A lysine on a helix, flanked by acidic residues and set near a proline-bearing amino terminus, marks the site that an antibody Fv is modelled to recognize on the protein with UniProt accession P78833.

Target sequence: MSFPASTHVYIAKIIGKKGEGDKILDLLSKVNEHVLKSEPFTKTYYFARDAKNPDYIFGLELYDSKEVLENSHKTSNPFLAFANYLTSTHAPLAEPLQLLNFKVVDGHLDKDNLGPDAKDYVLYTEYTGDSATLKQQLTVNPKADTSLIIHSLDDPSLYAVVTRYSKSGIEPGPAEISGATSVSQQVIYSGVGFLNRP

Starting Fv: VH: QVQLQQWGAGLLKPSETLSLTCAVYGGSFSDYYWSWIRQPPGKGLEWIGEIYHSGSTDYNPSLKSRVTISVETSKNQFSLKLSSVTAADTAVYYCARGDYWEGSFDYWGRGTLVTVSS VL: DIEMTQSPDSLAVSLGERATINCRSSQSVLYSSNNKNYLAWYQQNPGQPPKLLIYWASTRESGVPDRFSGSGSGTDFTLTISSLQAEDVAVYYCQQYYSTPYTFGQGTKVEIK

Predicted starting complex, target first:
Amino acid sequence: MSFPASTHVYIAKIIGKKGEGDKILDLLSKVNEHVLKSEPFTKTYYFARDAKNPDYIFGLELYDSKEVLENSHKTSNPFLAFANYLTSTHAPLAEPLQLLNFKVVDGHLDKDNLGPDAKDYVLYTEYTGDSATLKQQLTVNPKADTSLIIHSLDDPSLYAVVTRYSKSGIEPGPAEISGATSVSQQVIYSGVGFLNRP
Amino acid sequence: QVQLQQWGAGLLKPSETLSLTCAVYGGSFSDYYWSWIRQPPGKGLEWIGEIYHSGSTDYNPSLKSRVTISVETSKNQFSLKLSSVTAADTAVYYCARGDYWEGSFDYWGRGTLVTVSS
Amino acid sequence: DIEMTQSPDSLAVSLGERATINCRSSQSVLYSSNNKNYLAWYQQNPGQPPKLLIYWASTRESGVPDRFSGSGSGTDFTLTISSLQAEDVAVYYCQQYYSTPYTFGQGTKVEIK
Repeated sequence: MSFPASTHVYIAKIIGKKGEGDKILDLLSKVNEHVLKSEPFTKTYYFARDAKNPDYIFGLELYDSKEVLENSHKTSNPFLAFANYLTSTHAPLAEPLQLLNFKVVDGHLDKDNLGPDAKDYVLYTEYTGDSATLKQQLTVNPKADTSLIIHSLDDPSLYAVVTRYSKSGIEPGPAEISGATSVSQQVIYSGVGFLNRP
Repeated sequence: QVQLQQWGAGLLKPSETLSLTCAVYGGSFSDYYWSWIRQPPGKGLEWIGEIYHSGSTDYNPSLKSRVTISVETSKNQFSLKLSSVTAADTAVYYCARGDYWEGSFDYWGRGTLVTVSS
Repeated sequence: DIEMTQSPDSLAVSLGERATINCRSSQSVLYSSNNKNYLAWYQQNPGQPPKLLIYWASTRESGVPDRFSGSGSGTDFTLTISSLQAEDVAVYYCQQYYSTPYTFGQGTKVEIK
């Protein structure tokens, strides 16, 4: 039994202007330090770069409590510094921040709380198609250290899968799912934070 | 003052489709999950499924092949269809509100008795 | 599916005395990450929908009298009515909301002795 049904997942897509990725990740590393020290109930707080675009920051956050998100996380000094930078007159983003809402369908996060190694890749794959068919066809990969299946609350046709392997090498492209009408995948690495709280 | 008002036909023959509607008054529609729950006469409660205002659903596996829950967000309404009914589907059917962050049910409709005759 | 089992099925208690209802889940409904038990209690009067009494195993819903209390953790839970009143004659249900499908106990009928 991995997750309560009420667990919510946020996928953040932070697309910075050229050269902004370093600053954005630096601010997020300070937020992560606060989460580790002061938000003990937050199991997942992970931000990393797209492998092809270093100014595109992917984020994965899990929450099961409005109180933690609204009253602790969003009011912290490191979070406010990050949020103020993103909305500053410097205008560091190439596109508006996307914060996508999902629920957990099934899966697991980093077995044995090993955390991502800098040499590991995280794969984020989006599948669009018939909701019932995708739910039936998408399965947890027991060989992965992270294998998380999530379903969009914003768009019922959208599922996503997060996978990570601790060994070198990236698995082949996304699993073929006959129910999918479109598939897209990001390869992500060189992040801050954790997929499963140490 | 949240109120859930429900309606639909109360007498069905075997193989017909059960159809119920629930309207939500006095509160936000978008911040909650909306459930259907049934209770056979003199028996316990069975969760049928839920819907979010976006149309995202989750169904009890025991019923999923026959169940459709849908939403009409502009009217703050959601509905239940249960196909191919039998006598075993005779029950009081309730709509209920579940919180976005938890799955307990804090507001309920009055219930609709649906009887499936032989 | 998480199976919820209540005991007793029926309970007769004198007015003003303590009523105790037990609920057991087939799997733990405690999430260790937030230390919360995903367990609720409902009261159902004849001809009425269920009414939420307790959530998170021990938190009283607004408007519920202090005589109702919930306790327990993991797989074993208790609803206590400290001093039974006439209006407390009802059927009581526990419910887990840890995983879907959400499931209810079979009910415990409380009557005046």

All structures and binding effects here are computed, and none is measured. Residues are numbered sequentially along each chain, not by an antibody scheme. Each step mutates the template, the best design so far.

The first step is heavy-chain p.Trp101Asp/light-chain p.Tyr102Trp. Trp101, in CDR-H3, lies against target His8, Tyr63 through Lys66, and Leu69, and its backbone hydrogen-bonds to Ser6. Tyr102, in CDR-L3, rests on target Ala5. Upon these mutations, the complex is predicted to form far less readily. No reliable arrangement emerges. Losing the broad indole surface is a plausible cause, though the mutations are not separated.

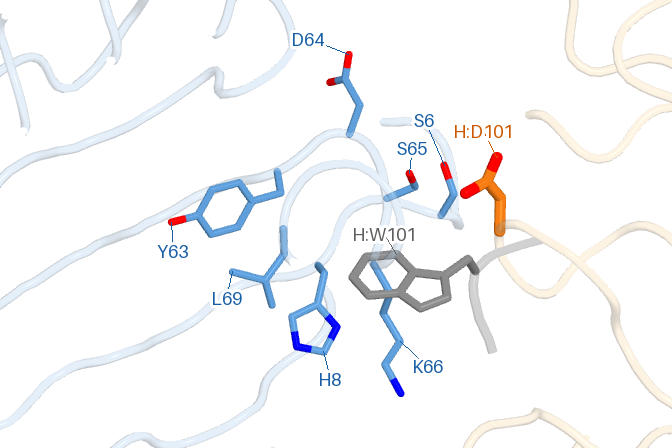
Heavy-chain p.Trp101Asp with target Ser6, His8, Tyr63 through Lys66, and Leu69; the old side chain is gray, the new one orange and the target blue. The close-ups each come from a single predicted structure, whose polar contacts are dashed; the description keeps to bonds found in a majority of the models.

Heavy-chain p.Asp58Asn/p.Glu102Ser removes two negative charges. Asp58 of CDR-H2 forms a salt bridge with target Lys135, while Glu102 of CDR-H3 only grazes target Ser6. This variant behaves in the model as a severely compromised binder. Its placement is uncertain, so the lost salt bridge is only a suspect.

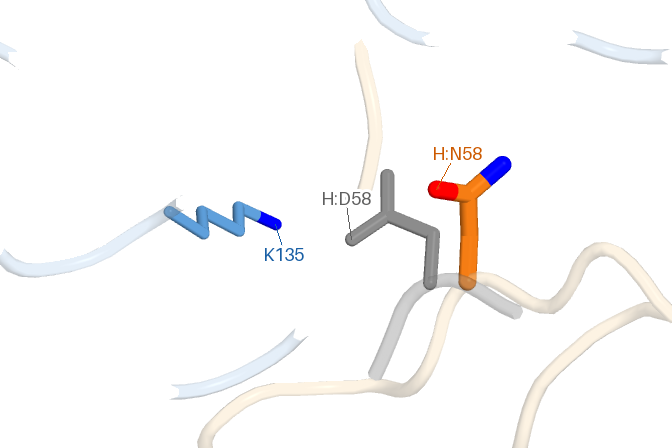
Heavy-chain p.Asp58Asn with target Lys135.

Heavy-chain p.Gly55Trp/p.Trp101Leu enlarges a CDR-H2 glycine that brushes target Pro156 and shrinks the tryptophan lying across target His8 and Lys66. For this variant, the interface is predicted to bind far worse. The Fv finds no dependable position. Leucine may cover too little surface, or CDR-H2 may need its flexible glycine. The starting Fv remains the template.

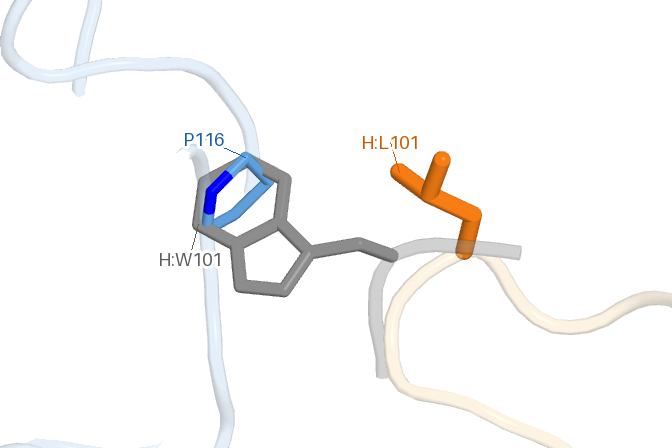
Heavy-chain p.Trp101Leu with target Pro116, the old binder superposed on the new pose.

Heavy-chain p.Asp99Arg reverses the charge of a CDR-H3 residue that has no lasting target contact. Given this mutation, the model expects greatly improved binding. Arg99 forms a salt bridge with target Glu67. Heavy-chain Asp31 and Tyr100 engage target Lys66, and light-chain Ser33 hydrogen-bonds to target Lys43, while some packing on target His8 and Leu153 disappears. A long cationic side chain probably suits the helix's glutamate better than a short acid does. This variant becomes the template.

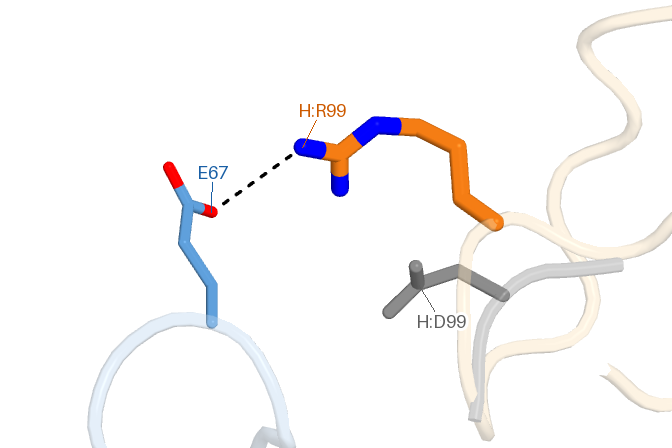
Heavy-chain p.Asp99Arg with target Glu67, the old binder superposed on the new pose.

The next step is heavy-chain p.Asp31Ser/p.Ser56Tyr/light-chain p.Thr100Tyr. Asp31 of CDR-H1 pairs with target Lys66, Ser56 of CDR-H2 touches target Leu153, and Thr100 of CDR-L3 skims target Ala5. Upon these mutations, the modelled complex probably forms less readily. Ser31 hydrogen-bonds to Lys66, Tyr56 covers target Lys103, His151 and Leu153, and light-chain Tyr100 reaches Ala5 and Lys103. These gains may not repay the lost salt bridge and a lost hydrogen bond from light-chain Asn34 to target Asp64. The template stands.

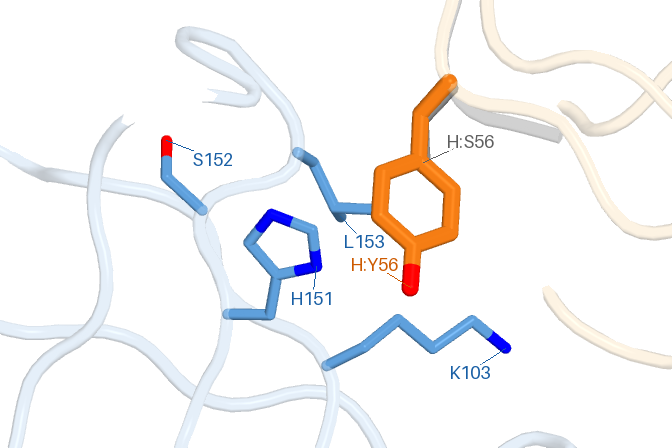
Heavy-chain p.Ser56Tyr with target Lys103, His151, Ser152 and Leu153.

Heavy-chain p.Ser56Tyr/p.Glu102Trp/light-chain p.Tyr102Trp adds aromatic bulk to three loops. Ser56 touches target Leu153, Glu102 grazes target Ser6 and Asp64, and Tyr102 meets target Ala5. The variant is predicted to behave as a much poorer binder. With no trustworthy geometry to inspect, crowding is only a conjecture.

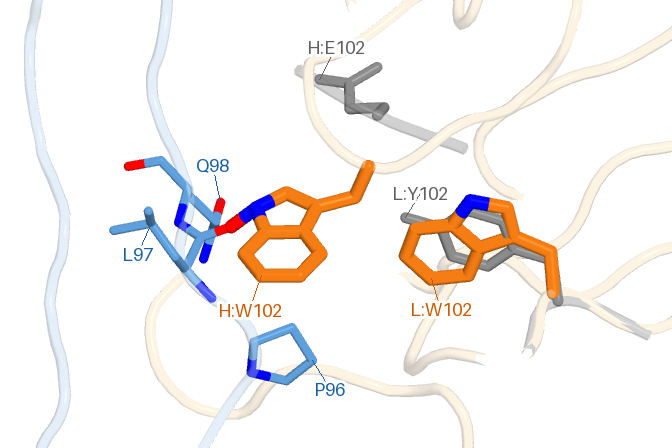
Heavy-chain p.Glu102Trp/light-chain p.Tyr102Trp with target Pro96, Leu97 and Gln98, the old binder superposed on the new pose.

Heavy-chain p.Glu102Trp now comes alone, replacing the glutamate at the edge of target Ser6 and Asp64. For this variant, the computed interface binds far worse. Again no settled complex appears, so this mutation could suffice to explain the preceding result. A second indole beside heavy-chain Trp101 may be more than the site accommodates. Neither variant is kept.

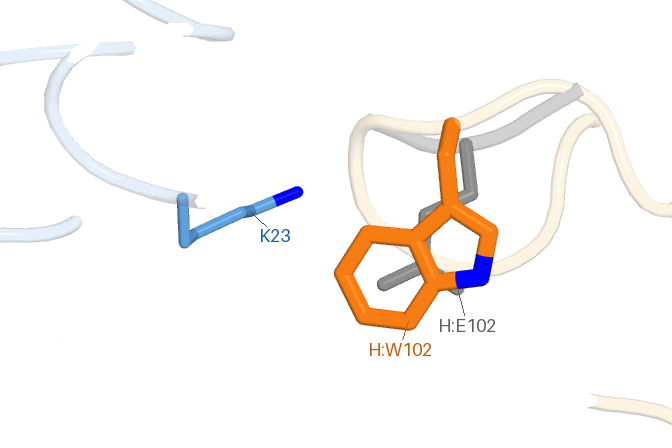
Heavy-chain p.Glu102Trp with target Lys23, the old binder superposed on the new pose.

Heavy-chain p.Ser56Tyr/p.Trp101Asp/p.Glu102Trp changes both CDR-H3 neighbours along with the serine on target Leu153. In the template, Trp101 covers target His8, Tyr63, Ser65, Lys66 and Leu69, while Glu102 hardly reaches Ser6 and Asp64. Given these mutations, the model expects improved binding, and all three enter the template.

Asp101 hydrogen-bonds to target Ser65 and the backbone of Lys66, a natural role for a carboxylate at the start of a helix. Trp102 lies on target Ser6, Asp64, Ser65 and Val68 and hydrogen-bonds to Glu67. Tyr56 spans target Lys103, His151 and Leu153. The salt bridges of heavy-chain Asp31 and Arg99 are lost. Each mutation has already appeared in a poorer variant, which suggests that context decides: the loop seems to accept one tryptophan beside one acid, in either order. The share owed to Tyr56 is not isolated.

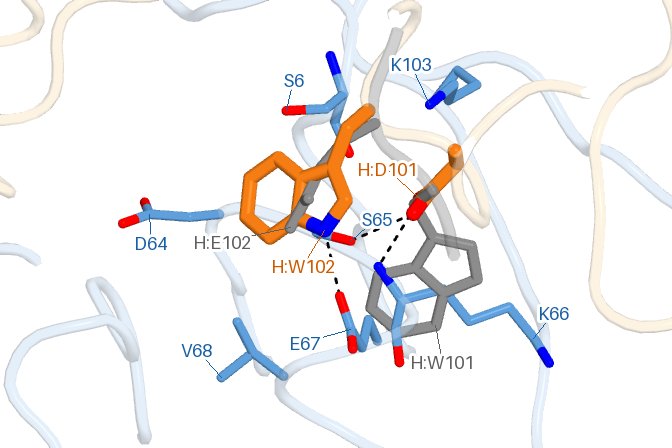
Heavy-chain p.Trp101Asp/p.Glu102Trp with target Ser6, Asp64 through Val68, and Lys103.

In heavy-chain p.Tyr33Phe/light-chain p.Ser33Asp, the CDR-H1 tyrosine has only glancing contact with target Lys103 and Leu153, and the CDR-L1 serine hydrogen-bonds to target Lys43. Upon these mutations, the complex is expected to form much less readily. Phe33 settles against Lys103 and Leu153, and Asp33 makes a salt bridge with Lys43, but heavy-chain Asp101 loses its hydrogen bonds to target Ser65 and Lys66. That loss may outweigh the local gains. The template is unchanged.

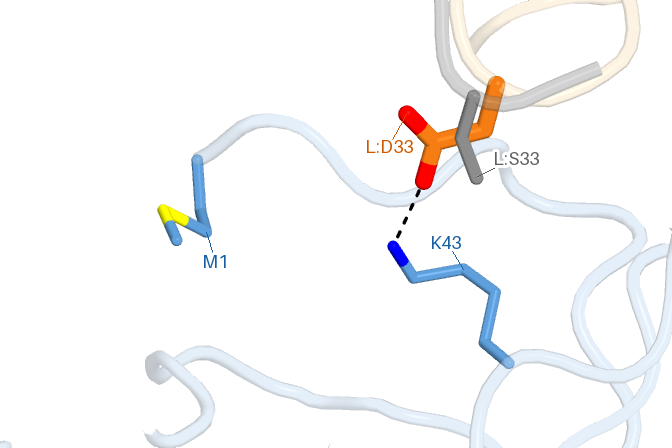
Light-chain p.Ser33Asp with target Met1 and Lys43.

Heavy-chain p.Asp58Tyr/p.Ser104Tyr alters CDR-H2 and CDR-H3 positions that make no consistent target contact in this template. The variant behaves computationally as a binder about equivalent to the template, and is not adopted. Neither tyrosine engages the target, which probably explains the indifference, although heavy-chain Arg99 regains target Glu67.

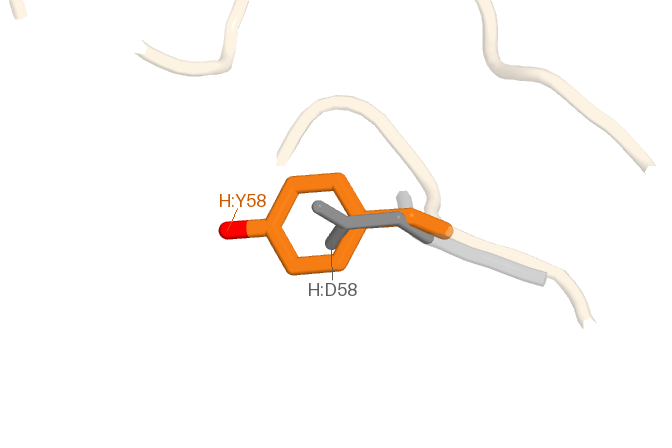
Heavy-chain p.Asp58Tyr, with no target residue near enough to draw.

Heavy-chain p.His53Asp/p.Ser104Tyr/light-chain p.Thr100Tyr follows. Neither His53 of CDR-H2 nor Ser104 holds the target, and Thr100 just reaches target Ala5. For this variant, the interface is predicted to bind about as before, so the template stays. Light-chain Tyr100 rests on Ala5, and the other new residues remain unengaged. Heavy-chain Asp31 recovers target Lys66 but also approaches Glu70, so attraction and repulsion may cancel.

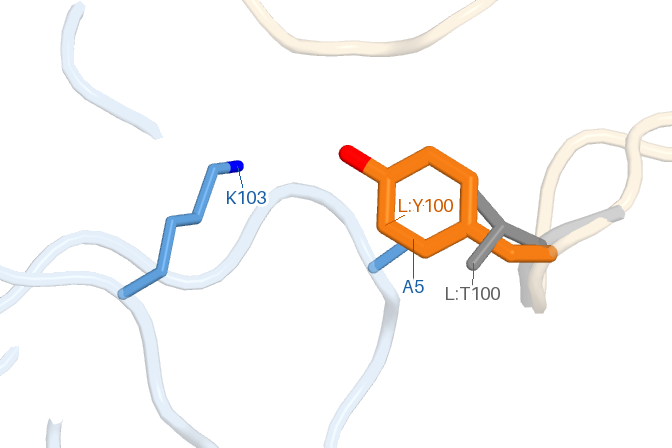
Light-chain p.Thr100Tyr with target Ala5 and Lys103.

Heavy-chain p.Tyr33Phe alone removes the hydroxyl from the ring bordering target Lys103 and Leu153. Given this mutation, the model expects diminished binding, and the tyrosine is retained. Phe33 contacts Leu153, and heavy-chain Asp31 and Glu50 gain salt bridges, yet heavy-chain Asp101 again releases target Ser65. The hydroxyl may help to position CDR-H3, an indirect role that would fit both phenylalanine variants.

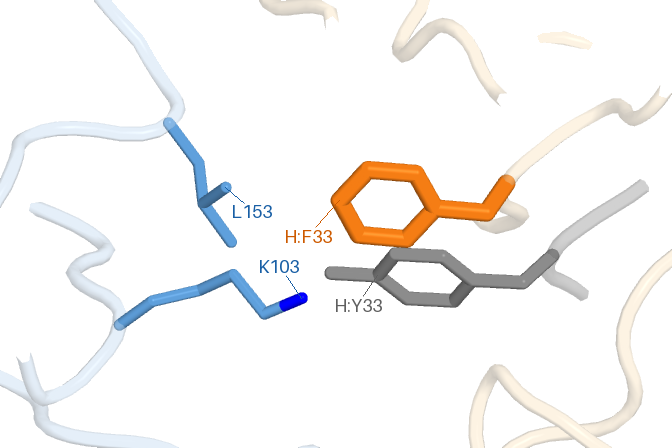
Heavy-chain p.Tyr33Phe with target Lys103 and Leu153.

Light-chain p.Ser33Asp/p.Thr100Tyr replaces the serine bonded to target Lys43 and the threonine near target Ala5. Upon these mutations, the modelled complex forms about as readily, and neither is carried forward. Asp33 pairs with Lys43 and Tyr100 lies on Ala5. The new salt bridge may do little more than repay the cost of stripping water from its charges.

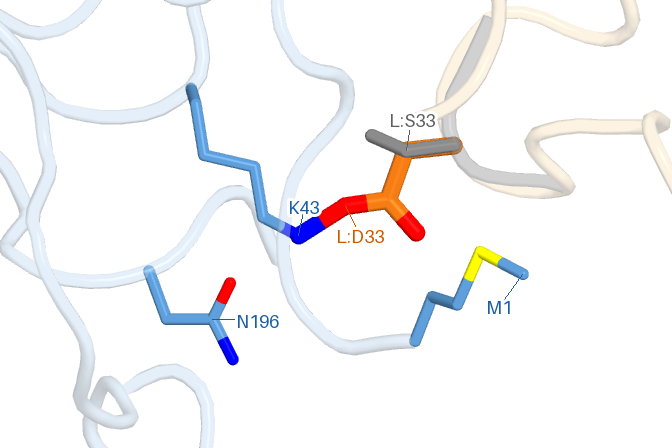
Light-chain p.Ser33Asp with target Met1, Lys43 and Asn196.

Another step combines heavy-chain p.Gly98Glu/p.Ser104Tyr/light-chain p.Lys36Tyr/p.Tyr102Trp. The two CDR-H3 residues lack stable target contacts, Lys36 of CDR-L1 lies on target Phe41, and Tyr102 lies on target Ala5. The variant is predicted to behave as an improved binder and becomes the template. Light-chain Tyr36 and Trp102 keep the same partners, Glu98 and Tyr104 stay unengaged, and heavy-chain Trp102 gains packing against target Glu67. An aromatic ring may suit Phe41 better than lysine does, but no single mutation can be credited.

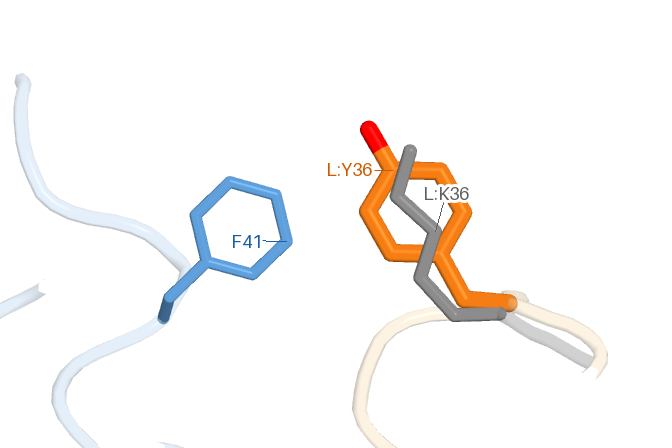
Light-chain p.Lys36Tyr with target Phe41.

This is the best design overall, with a confidently modelled interface and far better predicted binding than the start. It carries heavy-chain p.Ser56Tyr/p.Gly98Glu/p.Asp99Arg/p.Trp101Asp/p.Glu102Trp/p.Ser104Tyr and light-chain p.Lys36Tyr/p.Tyr102Trp.

Final Fv: VH: QVQLQQWGAGLLKPSETLSLTCAVYGGSFSDYYWSWIRQPPGKGLEWIGEIYHSGYTDYNPSLKSRVTISVETSKNQFSLKLSSVTAADTAVYYCARERYDWGYFDYWGRGTLVTVSS VL: DIEMTQSPDSLAVSLGERATINCRSSQSVLYSSNNYNYLAWYQQNPGQPPKLLIYWASTRESGVPDRFSGSGSGTDFTLTISSLQAEDVAVYYCQQYYSTPWTFGQGTKVEIK

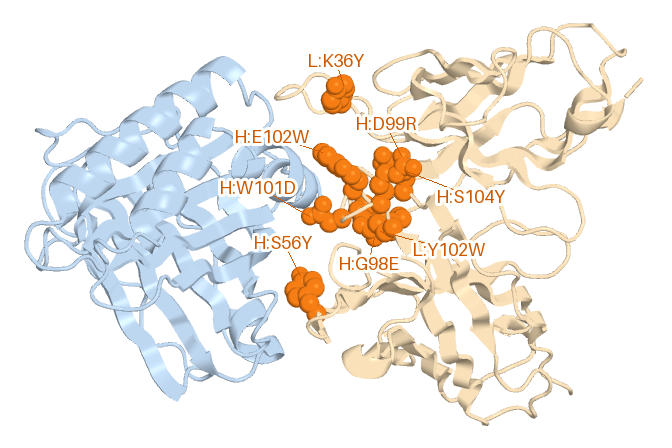
The whole final complex, with the target pale blue, the binder pale orange and the side chains that differ from the start as orange spheres.

The predictions favor a binder whose CDR-H3 grips target Asp64 through Val68, with a hydrogen-bonding aspartate at heavy-chain 101 and a tryptophan at 102, introduced together. Arginine is strongly preferred to aspartate at heavy-chain 99, although its bridge to target Glu67 is absent from the final model. Heavy-chain Asp31 and Asp101 answer the charges of target Lys66 and Lys103, while heavy-chain Tyr52 and Tyr56 cover target Leu153. Light-chain aromatics complete the interface: Tyr31, Tyr38, Tyr98 and Trp102 around target Pro4 and Ala5, and Tyr36 on Phe41.

The predictions disfavor tryptophan at both heavy-chain 101 and 102 or at neither, and removal of the heavy-chain Tyr33 hydroxyl. They show no clear reward for an acid facing target Lys43 or a ring at light-chain 100, and new contacts seem a poor exchange when they loosen the hold on target Ser65 and Lys66.